The target was small ribosomal subunit protein uS5 from Candidatus Berkelbacteria, or possibly one domain of it: MARDLHERVESEWEERLVELDRVSRTVKGGKRMRFRALVVVGNRKGKVGMGIGKASDVQTAIKKGATQARKHLIEVLIEGGTIPHEITVKYGSAVVFLKPATPGTSIIAGGPVRAVIELAGIENILSKVIGSSNKINNVQATLTALERLQQRPAKAQS

The starting design was a 65-residue minibinder: DEEEEEEYKKIYKKQFKKMKKYYKKHGPSPEELLIIFLERFKNLSIKTLLKFSEMFLKEFDEFKQ

Predicted starting complex, target first:
């Protein structure tokens, strides 16, 4: 008889609100107030995603953002607590530069980029936001950069 | 994590008092005030933020009476 292993997946997902904004205001004819929430979700074990929620109230916008983020996770290559190589990505006017760092460096990142890196489970990394400070674009650029990471190239073929 | 939440509940009460004073003086909508209020807590878990959001809106609605 097999022993009961801990095969169950424990929920260790962390969700973080990165930005909450009012995006429109109705000045006549009714209430067209819209709120936009940028949410980042991750398991600190190499999976992370972002979502944008829009709604007429703040709570619903946040919930929608979290739901969207959980549906669009990427897998991040993490080697020794850091990324395998440096990379720069542009998304819109946002430009994000990421560089591997040694143990003890910790995470050097501004708020929106930091949220992605932390929830991905990266322990040591250097980053720089070079272009626009737009939070949504910087989070997307960071996710795109992390998604594009490649293992150390051994050779061409298998 | 519960201890961290209790620490932030103390901060919540202090910030909520500030938002009440701001509302009395300027009158932005409760949802707009909520955006400003949550900026203080932006790195907390979504679960905690939603809890604080609910408390804020309910307490603010009662205050407006």
């Amino acid at each position: 008889m097999a022993r009961d292993l801990h095969e169950r997946v424990e929920s260790e997902w962390e969700e973080r609100l990165v930005e909450l904004d009012r995006v429109s205001r109705t000045v006549k004819g009714g209430k067209r107030m819209r709120f936009r929430a940028l949410v980042v979700v991750g398991n600190r074990k190499g999976k992370v995603g972002m979502g944008i929620g829009k709604a007429s109230d703040v709570q619903t916008a946040i919930k929608k953002g979290a739901t969207q983020a959980r549906k669009h996770l990427i897998e991040v290559l993490i080697e020794g607590g850091t990324i395998p190589h440096e990379i720069t990505v542009k998304y819109g006017s946002a430009v994000v530069f990421l560089k591997p760092a040694t143990p003890g460096t910790s995470i050097i990142a501004g708020g929106p980029v930091r949220a992605v890196i932390e929830l991905a489970g990266i322990e040591n990394i250097l980053s720089k936001v070079i272009g626009s400070s737009n939070k949504i674009n910087n989070v997307q650029a960071t996710l795109t950069a992390l998604e594009r990471l490649q293992q150390r190239p051994a050779k061409a073929q298998s | 994590d519960e201890e961290e939440e209790e620490e932030y509940k103390k901060i919540y009460k202090k910030q909520f008092k500030k938002m009440k004073k701001y509302y009395k003086k300027h009158g932005p909508s409760p949802e707009e005030l909520l955006i400003i209020f949550l900026e203080r807590f932006k790195n907390l878990s979504i679960k905690t933020l939603l809890k604080f959001s609910e408390m804020f809106l309910k307490e603010f609605d009662e205050f407006k009476q």

The site combined the target's strand residues Glu15, Arg16, Leu17, Leu20, Asp21, Arg22, Phe35 and Val39 with loop residue Asp57 and a helix bearing Val58, Gln59, Ile62 and Lys63. The binder met it with Glu31, Glu32, Leu34 and Ile35 from helix 2, and Ile46, Leu49, Leu50 and Ser53 from helix 3. All structures and binding outcomes here were computed predictions, not laboratory measurements.

Each step mutated the best design so far, the incumbent. The first, I46V, left predicted affinity about level and was not kept. The binder's Ile46 shared a backbone hydrogen bond with target Glu15 and lay against Glu15, Arg16, Leu17, Val39 and Ile62. Valine, one carbon shorter, retained all of this except the Val39 contact, suggesting that either branched side chain would serve.

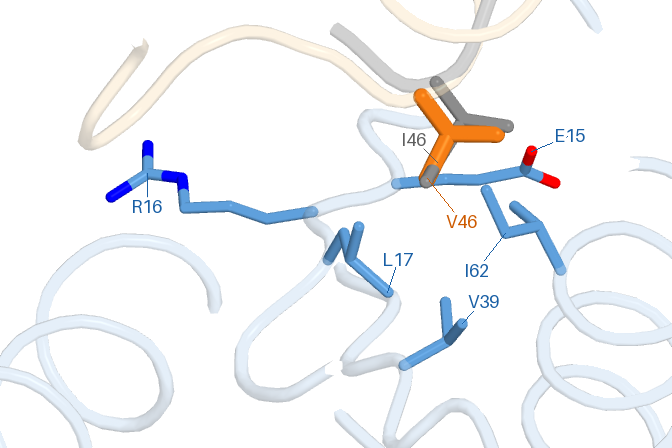
I46V, with the old side chain gray, the new one orange, and target Glu15, Arg16, Leu17, Val39 and Ile62 blue. In every panel, a dashed line is a polar contact in that particular model; only those that persist from model to model count as bonds in the text.

S53T was predicted to bind more weakly. Ser53, on binder helix 3, had rested against target Gln59, and with threonine the binder could not be placed reliably. The extra methyl may have crowded that spot or suited the helix less well.

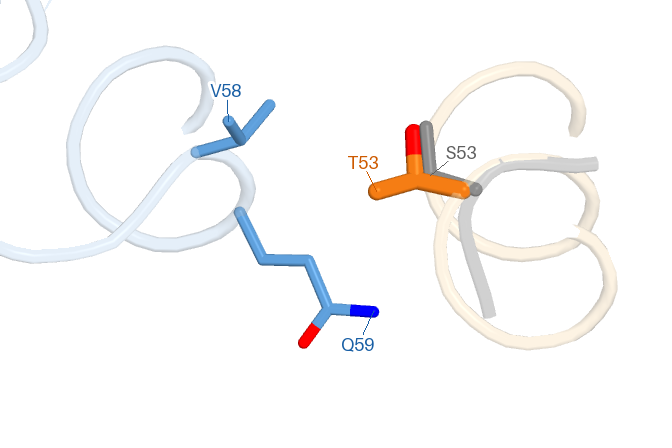
S53T beside target Val58 and Gln59.

L49F came out behind in the prediction. The binder's Leu49 had made a hydrophobic contact with target Leu17. The variant had no dependable binding mode, perhaps because a rigid ring could not fit where leucine had.

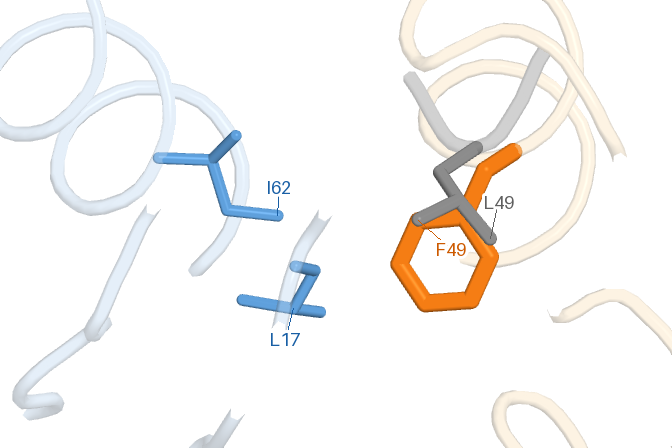
L49F with target Leu17 and Ile62.

L49R was also a predicted loss, again with an uncertain pose. Setting a long, charged side chain against the target's nonpolar Leu17 was probably costly. Both replacements pointed to a preference for an aliphatic residue of moderate size.

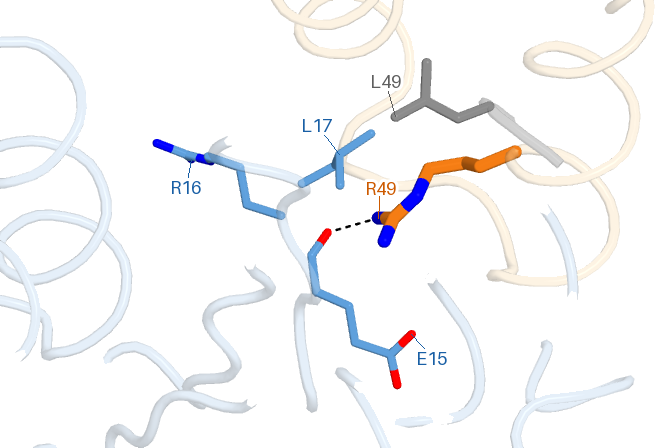
L49R near target Glu15, Arg16 and Leu17.

E39K raised predicted affinity and became the incumbent. Glu39, on binder helix 2, had no consistent partner, whereas lysine hydrogen-bonded to the backbone of target Leu20. Lysine can donate to a backbone carbonyl as glutamate cannot, and its charge probably suited the nearby target Glu19 and Asp21.

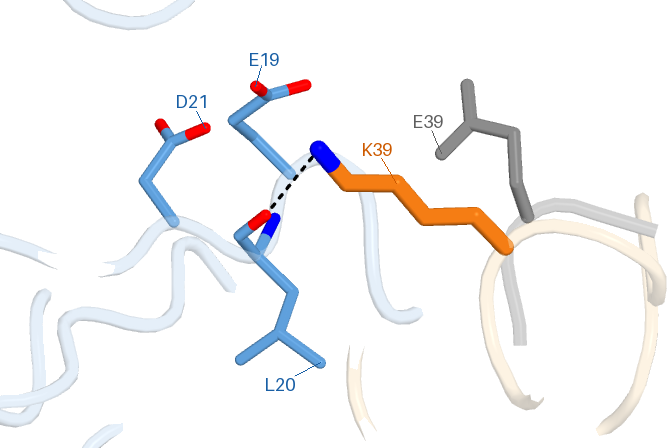
E39K alongside target Glu19, Leu20 and Asp21.

I35M was predicted to bind more tightly and was carried forward. Like isoleucine, methionine lay across target Leu20, Asp21, Arg22 and Phe35, though it gave up a contact with Val58. The backbone hydrogen bond from binder Ile46 to target Glu15, seen at the start, also registered again. A flexible, unbranched chain may have followed the strand surface better.

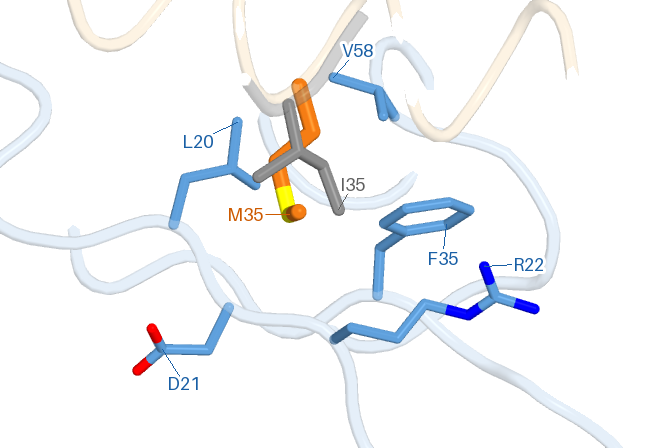
I35M among target Leu20, Asp21, Arg22, Phe35 and Val58.

S53A made a poorer predicted binder. Alanine still touched target Gln59, but the hydrogen bond between that residue and the backbone of binder Leu50 disappeared. With threonine also disfavored, the position seemed to need both small size and a hydroxyl.

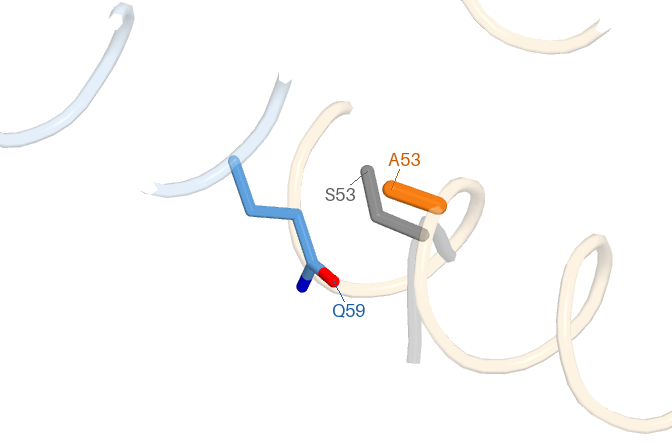
S53A next to target Gln59.

E32Q/L34I/M35H/L44Y brought a large predicted loss and no trustworthy pose. In the incumbent, Glu32 had formed a salt bridge with target Arg22, Leu34 had met target Val58, Met35 had covered the strands, and loop residue Leu44 had grazed target Glu15. Losing the charge pair or making position 35 more polar could have hurt, but no single mutation could be blamed.

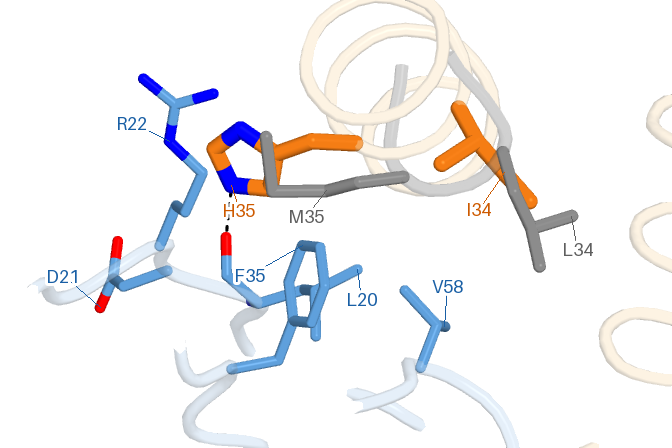
M35H and L34I with target Leu20, Asp21, Arg22, Phe35 and Val58.

With E31A/N43S/L50A/L57E, predicted affinity fell steeply, and the binder's placement was unclear. Its Glu31 had contacted target Phe35 and Asp57 and hydrogen-bonded to the Val58 backbone, while its Leu50 had leaned on target Gln59, Ile62 and Lys63. Binder Asn43 and Leu57 were peripheral, so the two alanines were the likelier causes, although neither was tested alone.

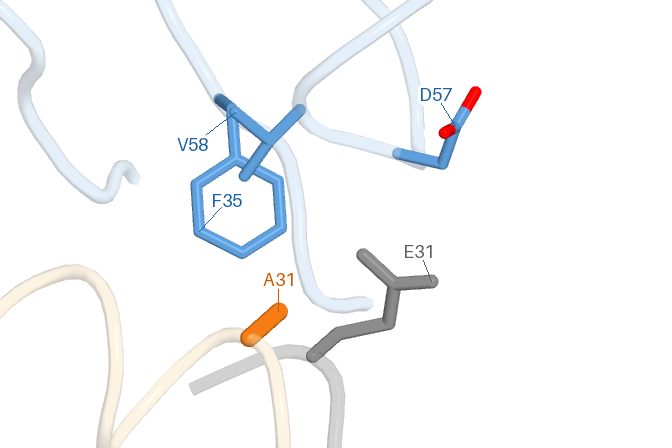
E31A near target Phe35, Asp57 and Val58.

N43E came out behind the incumbent in the prediction. Asn43, in a binder loop, had only brushed target Arg16, and glutamate formed neither a salt bridge with it nor any other lasting contact. The contacts did not explain the loss.

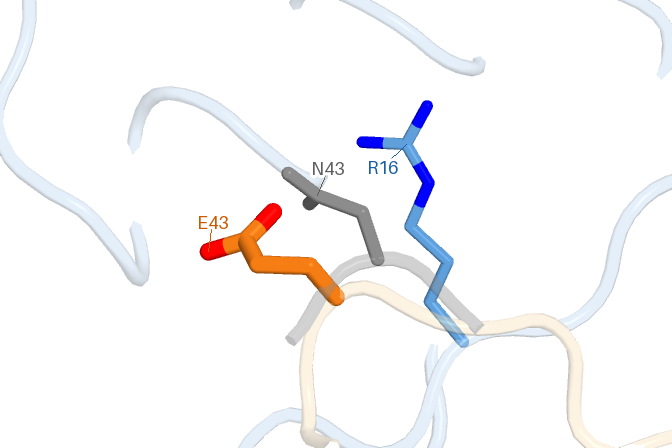
N43E and target Arg16.

M35F was predicted to bind far more weakly. The ring reached the same target residues as methionine, but binder Lys39 switched its salt bridge from target Asp21 to Glu19. Rigid bulk at position 35 may have disturbed the lysine, one helical turn away.

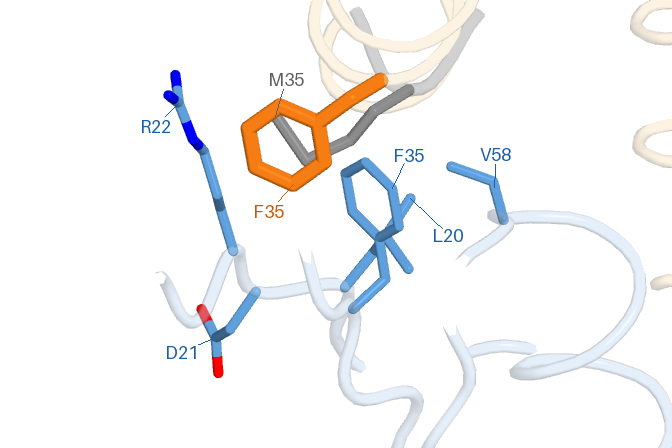
M35F among target Leu20, Asp21, Arg22, Phe35 and Val58.

L38I lowered predicted affinity. Both side chains, on binder helix 2, touched target Leu20, so the contacts offered no explanation. Isoleucine branches closer to the backbone and may have fitted the helix less comfortably.

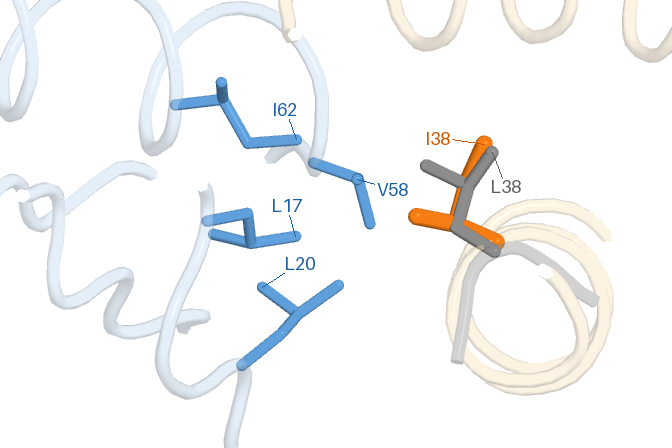
L38I with target Leu17, Leu20, Val58 and Ile62.

S29P was a predicted gain and joined E39K and I35M in the incumbent. Neither residue at this loop position held a contact with the target. Elsewhere, target Gln59 traded its hydrogen bond with the backbone of binder Leu50 for one with binder Ser53. Proline may have helped indirectly by stiffening the approach to helix 2.

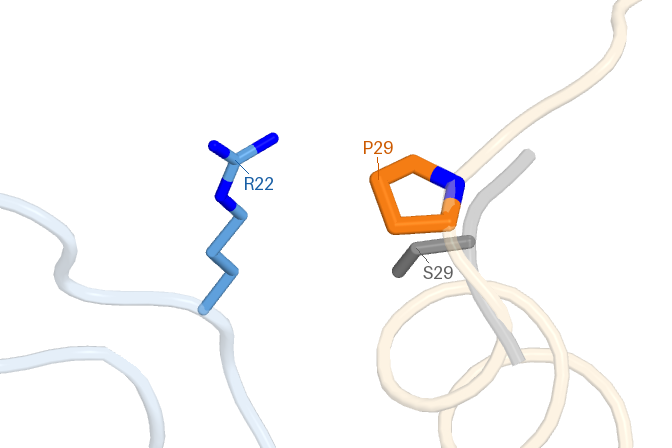
S29P shown with target Arg22.

L34Y/M35R/L44S/S53T gave a much poorer predicted binder with no reliable pose. It replaced the binder's Leu34 against target Val58, Met35 on the strands, Leu44 at the rim and Ser53, now bonded to target Gln59. Arginine close to target Arg22 could have been repelled, and S53T had already been unfavorable alone, but the effects could not be separated.

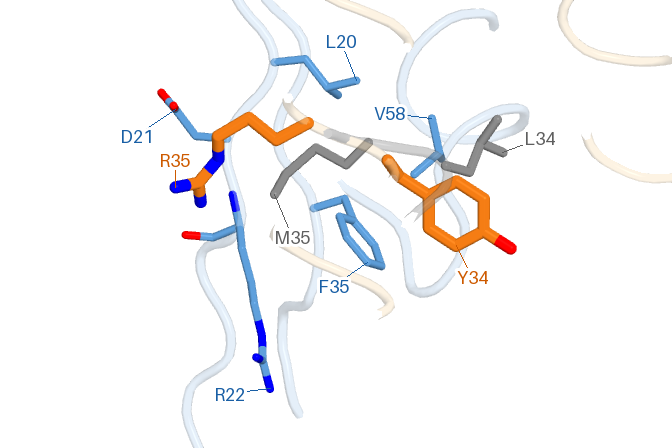
M35R and L34Y, laid onto the earlier design's pose, with target Leu20, Asp21, Arg22, Phe35 and Val58.

M35W was a predicted loss. Tryptophan kept methionine's neighbors and added a hydrogen bond to the backbone of target Leu20. However, binder Lys39 lost both its own bond to that backbone and its salt bridge with target Asp21, suggesting that the indole had displaced it.

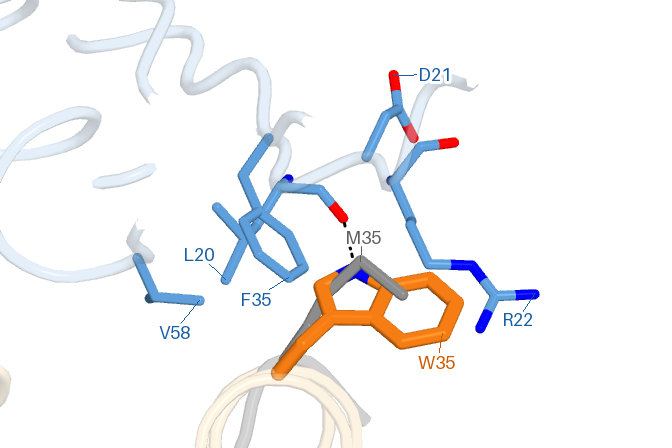
M35W against target Leu20, Asp21, Arg22, Phe35 and Val58.

L57N made no appreciable difference to predicted binding, and the incumbent stayed. Leucine and asparagine alike, on binder helix 3, only skimmed target Gln59, so a hydrophobic side chain seemed unnecessary there.

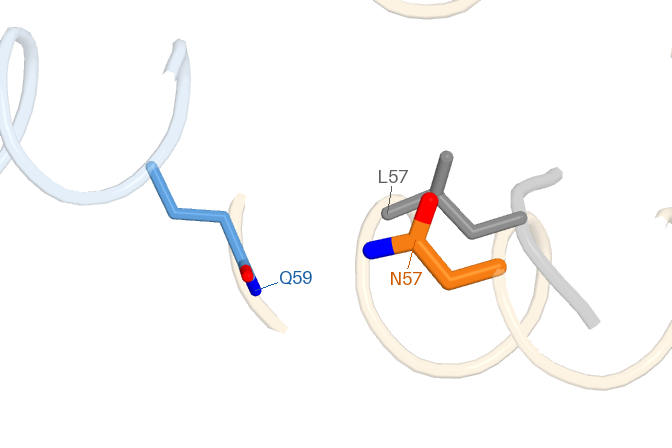
L57N beside target Gln59.

M35F, repeated with Pro29 in place, came out behind in the prediction, though less heavily than before. The ring again preserved methionine's contacts while binder Lys39 moved from target Asp21 to Glu19. Loss of the Asp21 salt bridge thus accompanied both phenylalanine and tryptophan.

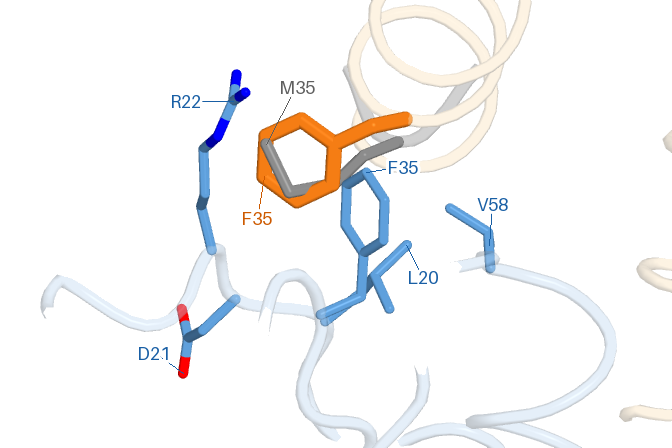
M35F with target Leu20, Asp21, Arg22, Phe35 and Val58.

E32I/K42S/I46V/L57K was predicted to bind more tightly and became the incumbent. At binder position 32, isoleucine gave up the salt bridge with target Arg22 but still lay against it, and also reached the hydrophobic Met33 and Phe35. Binder Lys57 hydrogen-bonded to target Gln59, as did the unchanged Glu54. Binder Val46 kept the backbone bond with target Glu15 but lost Leu17, and loop position 42 had no steady partner before or after. Since I46V alone had been neutral earlier, the new packing and hydrogen bonds were plausible sources of the gain, but none was isolated.

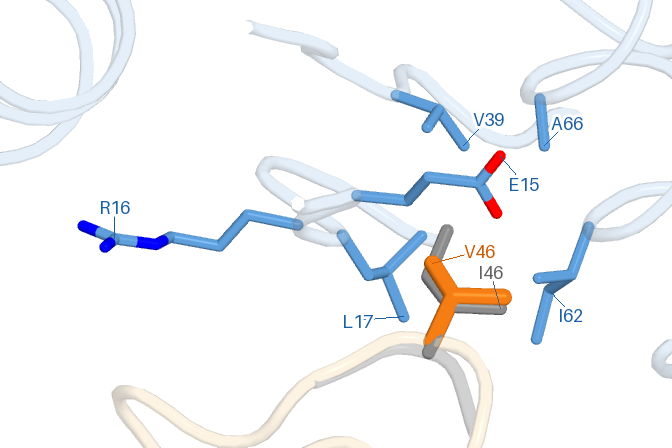
I46V with target Glu15, Arg16, Leu17, Val39, Ile62 and Ala66.

The best design overall carried S29P/E32I/I35M/E39K/K42S/I46V/L57K, had a confidently modelled interface, and was a far better predicted binder than the start: DEEEEEEYKKIYKKQFKKMKKYYKKHGPPPEILLMIFLKRFSNLSVKTLLKFSEMFKKEFDEFKQ

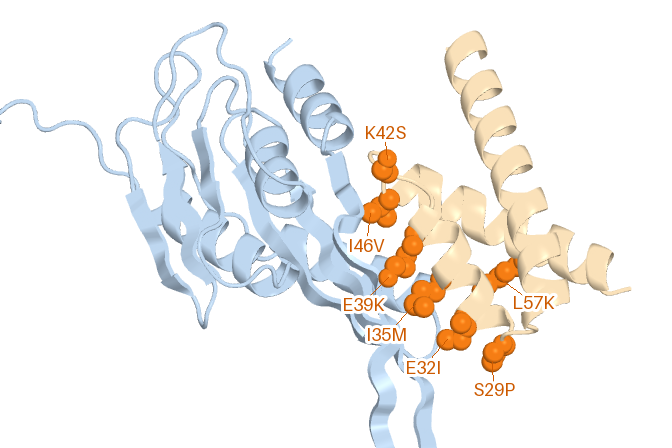
The final complex, with the target pale blue, the binder pale orange, and side chains that differ from the start as orange spheres.

The predictions favored a binder that gripped this target with two helices. On helix 2, they preferred flexible methionine at 35, over target Leu20, Asp21, Arg22 and Phe35, and lysine at 39 to reach the Leu20 backbone and Asp21. Leucine was preferred to isoleucine at 38, and proline to serine at 29 in the preceding loop. The best design also kept Glu31 and Leu34 against target Val58 and set hydrophobic Ile32 by target Met33 and Phe35, though these positions were only varied in combinations.

On helix 3, the predictions favored isoleucine or valine at 46, with its backbone bonded to target Glu15, leucine at 49 against target Leu17, and serine at 53 against target Gln59. Binder Leu50 on the target's helix and the polar Glu54 and Lys57 around Gln59 completed the modelled interface, on less direct evidence. The changes to avoid were large rings at 35, aromatic or positively charged side chains at 49, threonine or alanine at 53, glutamate at 43 and, more tentatively, trimming Glu31 and Leu50 to alanine.